Substitutions in a nanobody against a zinc-transporting ATPase

The target is a zinc-transporting ATPase from Flavobacteriia, possibly just one domain of it. The site consists mainly of two cysteine-containing loops and the helices beside them.

Target sequence: MKTRILLWVALSFFGLTTASAQQAPNKNKKVEFAVGGNCEQCKARIEKAAYSVKGVKSANWNIKSGNMTLIFDERKCSESDVQKAIAKVGHDAGKERADDEVYNKLHLCCLYQRLP

Starting nanobody sequence: QVQLVESGGGLVQAGGSLRLSCAASGRTDSILAMGWFRQAPGKEREIVGAIIWDSGNTYYADSVRGRVTISRDYAQNTVYLQMNSLKPEDTAVYYCAADVLRPGGSYYSYDEGTYWGQGTQVTVSS

Computed backbone of the complex, before any changes:
Amino acid sequence: MKTRILLWVALSFFGLTTASAQQAPNKNKKVEFAVGGNCEQCKARIEKAAYSVKGVKSANWNIKSGNMTLIFDERKCSESDVQKAIAKVGHDAGKERADDEVYNKLHLCCLYQRLP
Amino acid sequence: QVQLVESGGGLVQAGGSLRLSCAASGRTDSILAMGWFRQAPGKEREIVGAIIWDSGNTYYADSVRGRVTISRDYAQNTVYLQMNSLKPEDTAVYYCAADVLRPGGSYYSYDEGTYWGQGTQVTVSS
């Protein structure tokens, strides 16, 4: 005699309110992304390009790791805006690839190895 | 002022190897990088590769990557280009170049602060 008690769990979903708030702009958004480069002259050019974007608060490109650490005001710019500015001066940055013509005109000391 | 003298060019059979040298003289204490360019007849000059003088970091163009090695000798102020598995397409005049730090200079163009050698011919026969 098998007594199977079927426990019906009535899941009363009383409004799963995920606060799907649109994220408020972060005035101090911190991101990291790769930037192609190989020397102190690259660091100077990369960081100058990043600081040219309104809303950038801090830009530090580490020569040894090849990573940019960026702090910026999301109300004024985006990570993509900064990556595009860096790519415009010949340095591949995150998802933004520098124009081959600009890259090829870089000083010899600044011709870093590019990823495919 | 920096003077660059290439040597080691010549005729070589396809599949062969050749080593180019470039000796720097003059004000060599300001050299930031040295490298190699090449120009085939009727083509624009293209980079082959470079080495950052202090760090030893290297760059190689895709067309030669895996087949060339750039190295340096600090005592002789000399850069080398070792080329292996040579192809007829590698036939060109090879130029040595050096970037030199200039006070207040801009490094956005090849033409600023770059010194060039006279070139050495490399011919790869099939």

Numbering runs sequentially along each chain, without an antibody scheme. However plausible they look, all structures and binding effects here are computed, not measured. Each mutant is made from, and compared with, the best binder so far, called the parent sequence.

Is the G35->I/E112->K mutant worse at binding than the parent sequence? Yes, it is predicted to be worse. G35 in CDR1 only grazes target L108, while E112 in CDR3 hydrogen-bonds through its backbone to target H107. The mutant has no reliable pose, but isoleucine may crowd a spot where glycine leaves room.

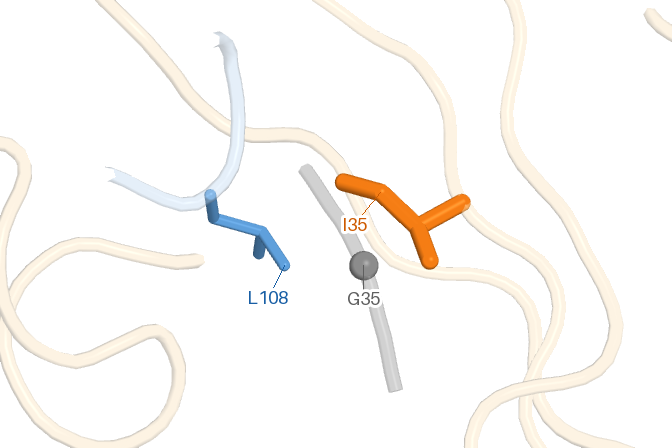
G35->I beside target L108, with the old residue gray, the new one orange and the target blue. Only one of the repeated predictions is pictured each time, with dashes for its possible hydrogen bonds; the description keeps to bonds found in a majority of the models.

Does G35->N/Y59->F raise binding? It doesn't; it lowers predicted binding. Binder position 35 gains a polar side chain, and Y59 in CDR2, which lies against target Y103, L111, Y112 and Q113, loses its hydroxyl. The new contacts are uncertain, and either substitution could be responsible.

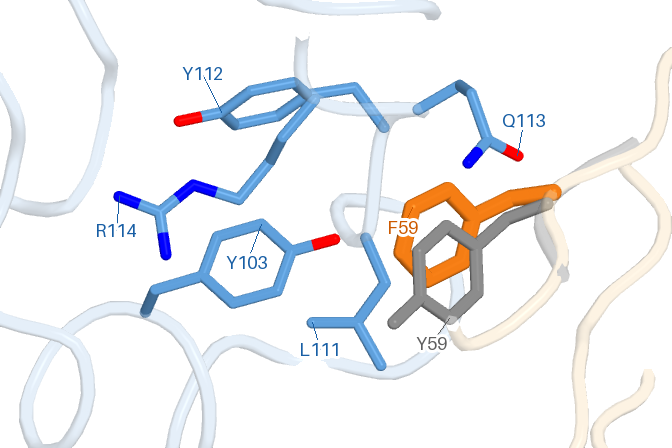
Y59->F, overlaid on the parent's pose, with target Y103, L111, Y112 and Q113.

Is M34->Y/G35->K a stronger binder? No, it is modelled as weaker. Both original CDR1 residues just brush target L108. The mutant cannot be placed with confidence, though added bulk and a charge plausibly suit that hydrophobic neighbor poorly.

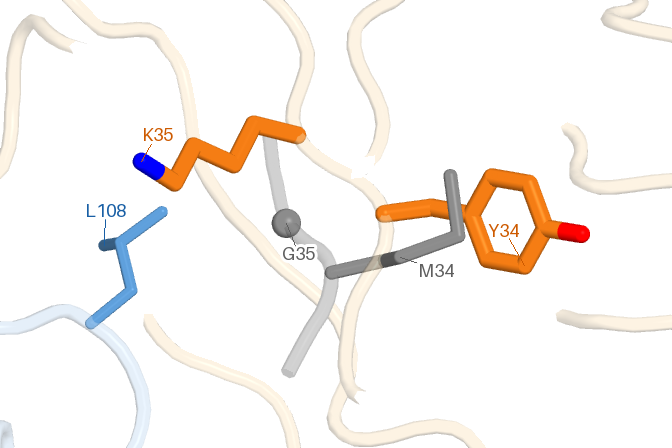
M34->Y/G35->K near target L108.

In which direction, if any, does G35->F/Y107->Q move binding? Downward: predicted binding deteriorates. Y107 in CDR3 rests on target Q41 and H107, and its backbone bonds to target R45. No dependable pose shows what glutamine does there. Every mutant so far replaces binder G35, suggesting a need for glycine, although none changes it alone.

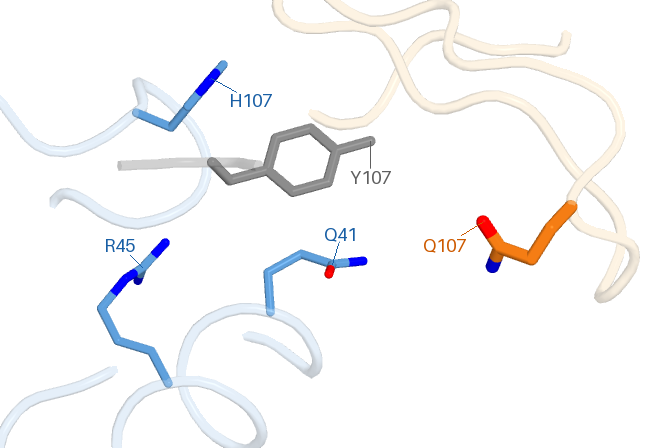
Y107->Q, overlaid on the parent's pose, with target Q41, R45 and H107.

Would A33->W hurt how this binder sticks to the target? Yes, it is predicted to hurt. The methyl group of A33 in CDR1 sits against target L108 and C109. The mutant's placement is unresolved, but tryptophan's indole is probably too large for that space.

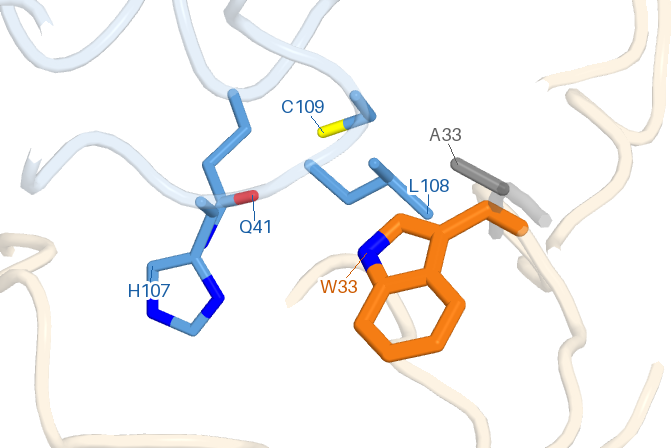
A33->W among target Q41, H107, L108 and C109.

Does I52->R/Y108->R bind worse than the parent sequence? No, it is computed to be about equivalent, and the parent stays. In CDR2, I52 touches target N38 and C109, whereas R52 touches target C39 and hydrogen-bonds to the C109 backbone. In CDR3, Y108 leans on target R45, while R108 finds no lasting partner. The gain and loss may cancel.

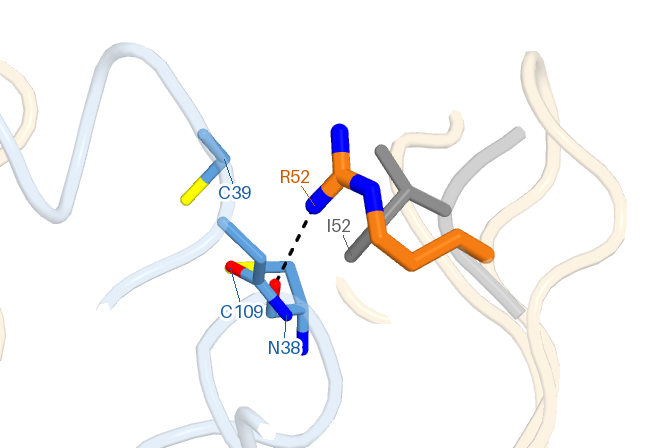
I52->R with target N38, C39 and C109.

Does Y108->W/Y110->H raise binding? It doesn't; predicted binding is flat, and neither substitution is kept. In the parent's CDR3, Y108 meets target R45, and Y110 lies along target N104, K105 and L106, bonding to the N104 backbone. Other aromatic rings may serve similarly, but the mutant's pose is too uncertain to tell.

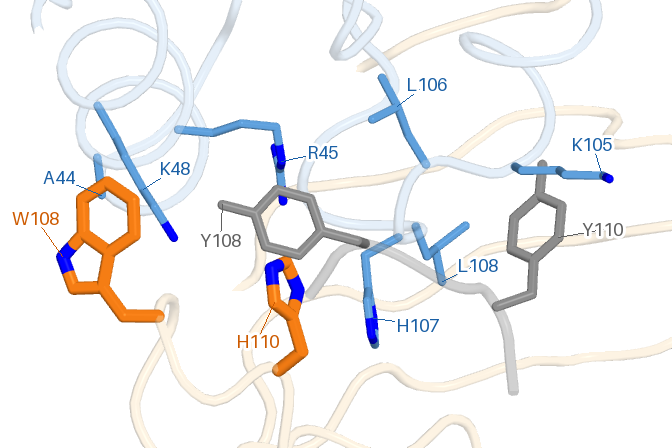
Y108->W/Y110->H, overlaid on the parent's pose, near target A44, R45, K105 and L106.

Is I52->N/D99->E a stronger binder? Yes, it is predicted to be stronger, and it becomes the parent sequence. Binder N52 trades isoleucine's packing against target N38 and C109 for a hydrogen bond to the C109 backbone. E99 in CDR3 keeps aspartate's contacts, including hydrogen bonds to target H107 and the backbone of L108 and C109, while binder Y108 leaves target R45. The new amide bond or the longer reach of the carboxylate may help; their effects cannot be separated.

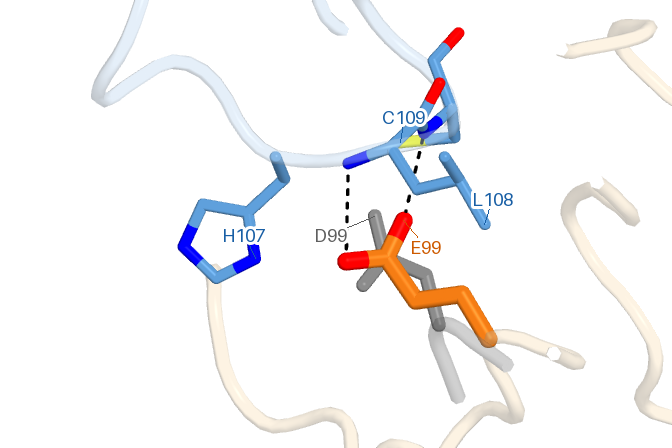
D99->E with target H107, L108 and C109.

Which way, if any, does binding move with Y59->H/Y108->E? Downward, by prediction. Binder Y59 now covers target Y103, L111 and Q113, while binder Y108 only skims target A44. No trustworthy pose emerges, but a smaller, more polar histidine may cover tyrosine's patch less well.

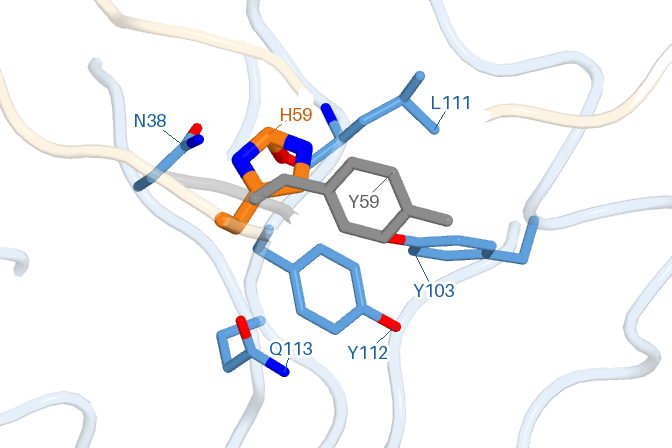
Y59->H with target N38, Y103, L111, Y112 and Q113.

Would Y59->L hurt binding? Yes, it is expected to. This isolates the binder tyrosine that lies on target Y103, L111 and Q113. Leucine's contacts are unresolved, but hydrophobicity alone seems insufficient, so the broad ring or its hydroxyl probably matters.

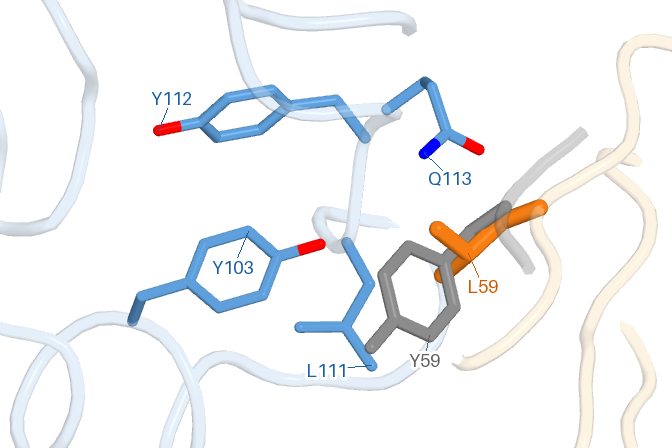
Y59->L with target Y103, L111, Y112 and Q113.

Is the E99->Q mutant worse at binding than the parent sequence? Yes, it is modelled as worse. Binder E99 hydrogen-bonds to target H107 and the backbone of L108 and C109. Glutamine is nearly the same size yet yields no reliable pose, suggesting that this loop prefers a charged carboxylate, with both oxygens able to accept hydrogen bonds.

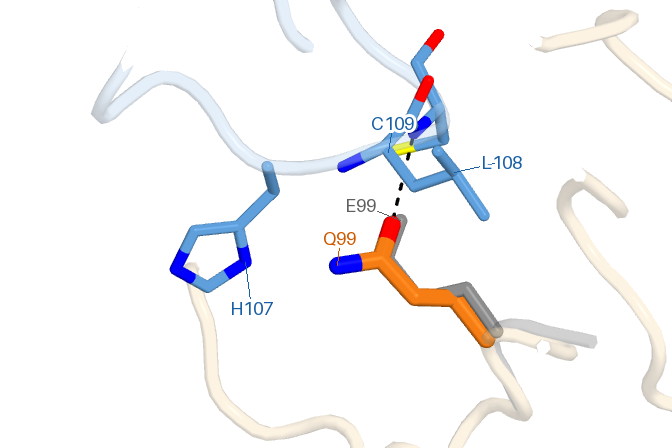
E99->Q with target H107, L108 and C109.

Does S55->T/N57->L raise binding? It does, by a large predicted margin, and both CDR2 substitutions enter the parent sequence. T55 keeps serine's hydrogen bond to the backbone of target N38 and adds packing against target C39, presumably through its extra methyl group. L57 rests on target N38 as asparagine does, but offers a nonpolar surface. Together they may fit this loop more snugly.

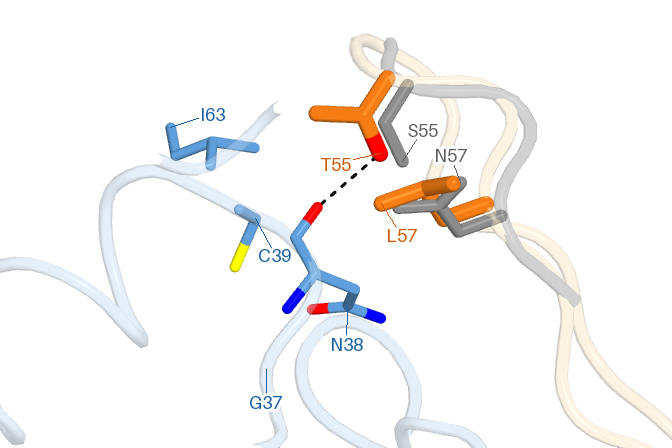
S55->T/N57->L with target G37, N38, C39 and I63.

Is Y107->K a stronger binder? Yes, it is computed to be stronger and is carried forward. Binder Y107 at this stage touches target Q41 and bonds to it through the backbone; lysine keeps only the packing. These contacts do not explain the gain. Attraction to nearby target E40 is conceivable, but no salt bridge appears.

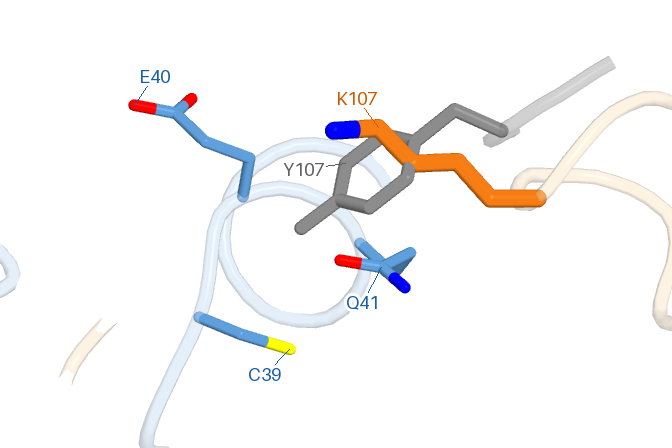
Y107->K with target C39, E40 and Q41.

In which direction, if any, does V100->L/Y108->R shift binding? Downward: modelled binding weakens. Neither residue at CDR3 position 100 holds a target contact. Binder Y108 now lies on target Q41 and A44, and arginine gives up that packing. Binder K107 also loses target Q41, although binder E99 gains a hydrogen bond to target H107. A looser hold on the helix may contribute.

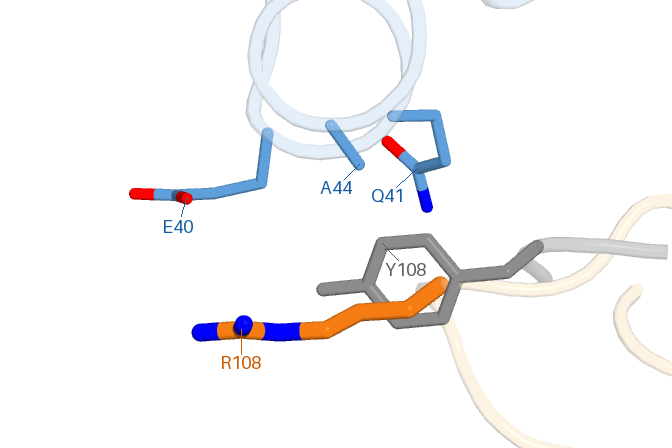
Y108->R with target E40, Q41 and A44.

Would V100->L alone hurt binding? Yes, it is predicted to hurt, so the preceding loss need not come from arginine. Leucine, like valine, makes no steady target contact. The hydrogen bond to target H107 passes from binder E112 to E99, and binder Y110 gains contact with target C109, suggesting an indirect effect on the shape of CDR3.

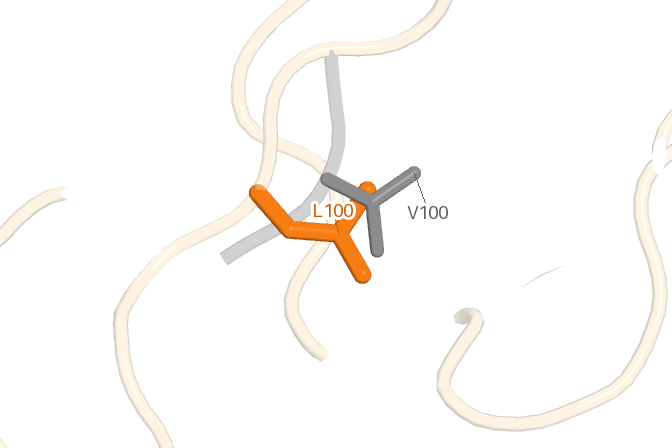
V100->L, with no target residue close enough to be drawn.

Does L32->I/Y108->R bind worse than the parent sequence? Yes, far worse by prediction. L32 in CDR1 hardly reaches target Q41 and C109, whereas I32 settles against C109. Binder R108 exchanges tyrosine's packing on target Q41 and A44 for a salt bridge to target E40. The bridge may be poor compensation for the ring, but the contacts do not account for so large a drop.

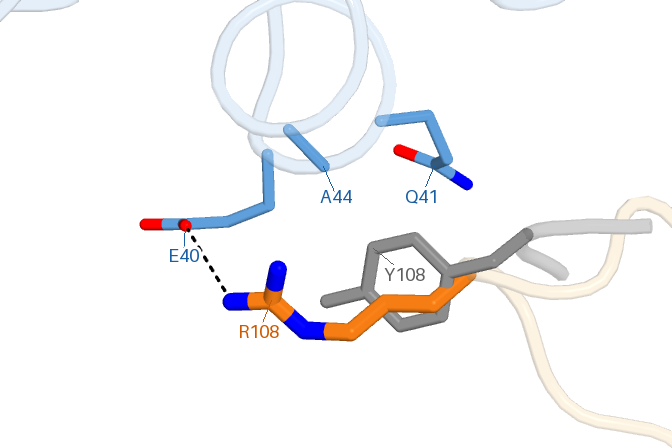
Y108->R beside target E40, Q41 and A44.

Does E99->K/E112->F raise binding? It doesn't; predicted binding falls sharply. Binder E99 nestles against target H107, L108 and C109 and bonds to that loop's backbone, while binder E112 touches and hydrogen-bonds to target H107. The mutant has no credible pose. Neither new side chain can accept hydrogen bonds, which likely undoes this anchoring.

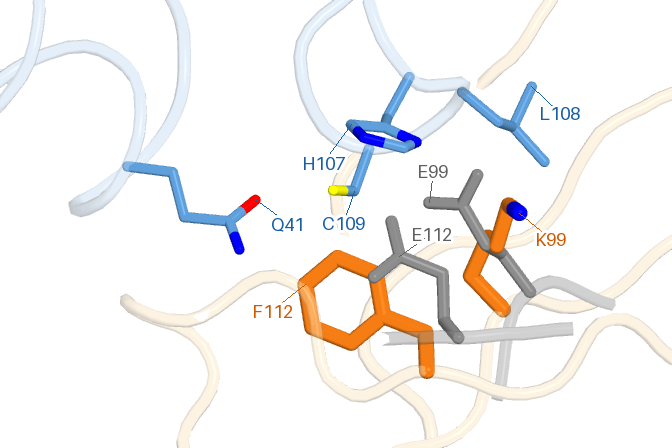
E99->K/E112->F with target Q41, H107, L108 and C109.

Is Y108->R/D111->R a stronger binder? No, it is expected to be weaker. CDR3 position 111 has no stable target contact either way, and binder R108 loses tyrosine's contacts with target Q41 and A44. Binder K107 and Y110 let go of target Q41 and R45 respectively, though binder E99 gains a bond to target H107. The added positive charge may unsettle CDR3 along the helix.

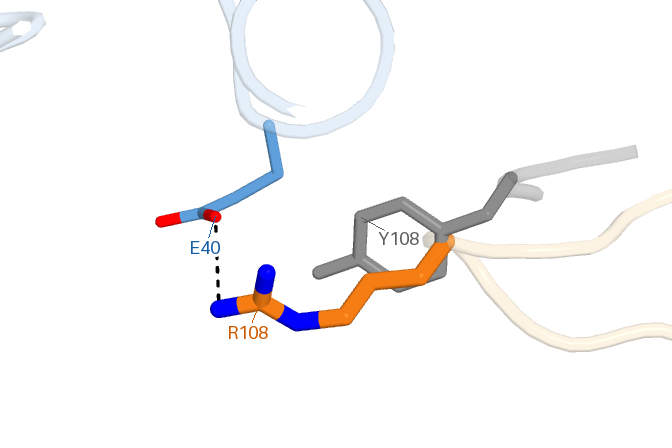
Y108->R near target E40, with the parent overlaid on the mutant's pose.

The best design overall carries I52->N/S55->T/N57->L/D99->E/Y107->K. It is predicted to bind far better than the starting nanobody, and its interface is modelled with confidence.

Final sequence: QVQLVESGGGLVQAGGSLRLSCAASGRTDSILAMGWFRQAPGKEREIVGAINWDTGLTYYADSVRGRVTISRDYAQNTVYLQMNSLKPEDTAVYYCAAEVLRPGGSKYSYDEGTYWGQGTQVTVSS

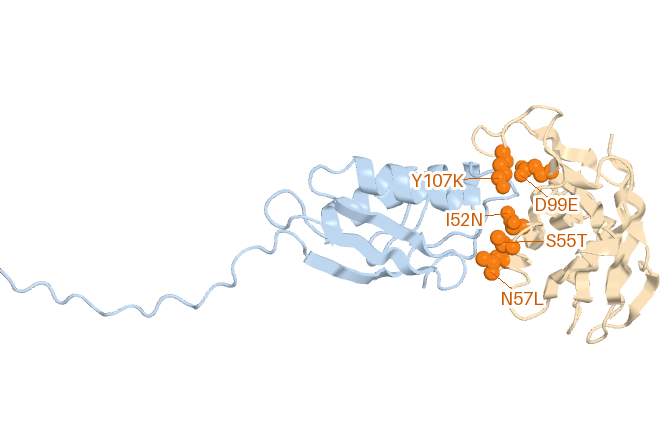
The final complex, with the target pale blue, the binder pale orange and the substituted side chains as orange spheres.

The predictions favor a binder that holds both target loops through their backbones. Against the target loop containing H107, L108 and C109, they favor a carboxylate at binder position 99, best as glutamate paired with N52, with binder E112 also bonding to target H107. Against target N38 and C39, they favor binder T55 and L57 together, combining a hydrogen bond with nonpolar packing. Tyrosine suits binder position 59, over target Y103 and L111. Along the helix bearing target Q41, lysine is preferred at binder position 107, and an aromatic ring probably suits 108, though that position is never changed alone.

The predictions argue against bulk at binder position 33, removal of the negative charge at 99 and leucine at 100. Less certainly, since the evidence comes from paired substitutions, they also disfavor replacing binder G35 or placing arginine at 108.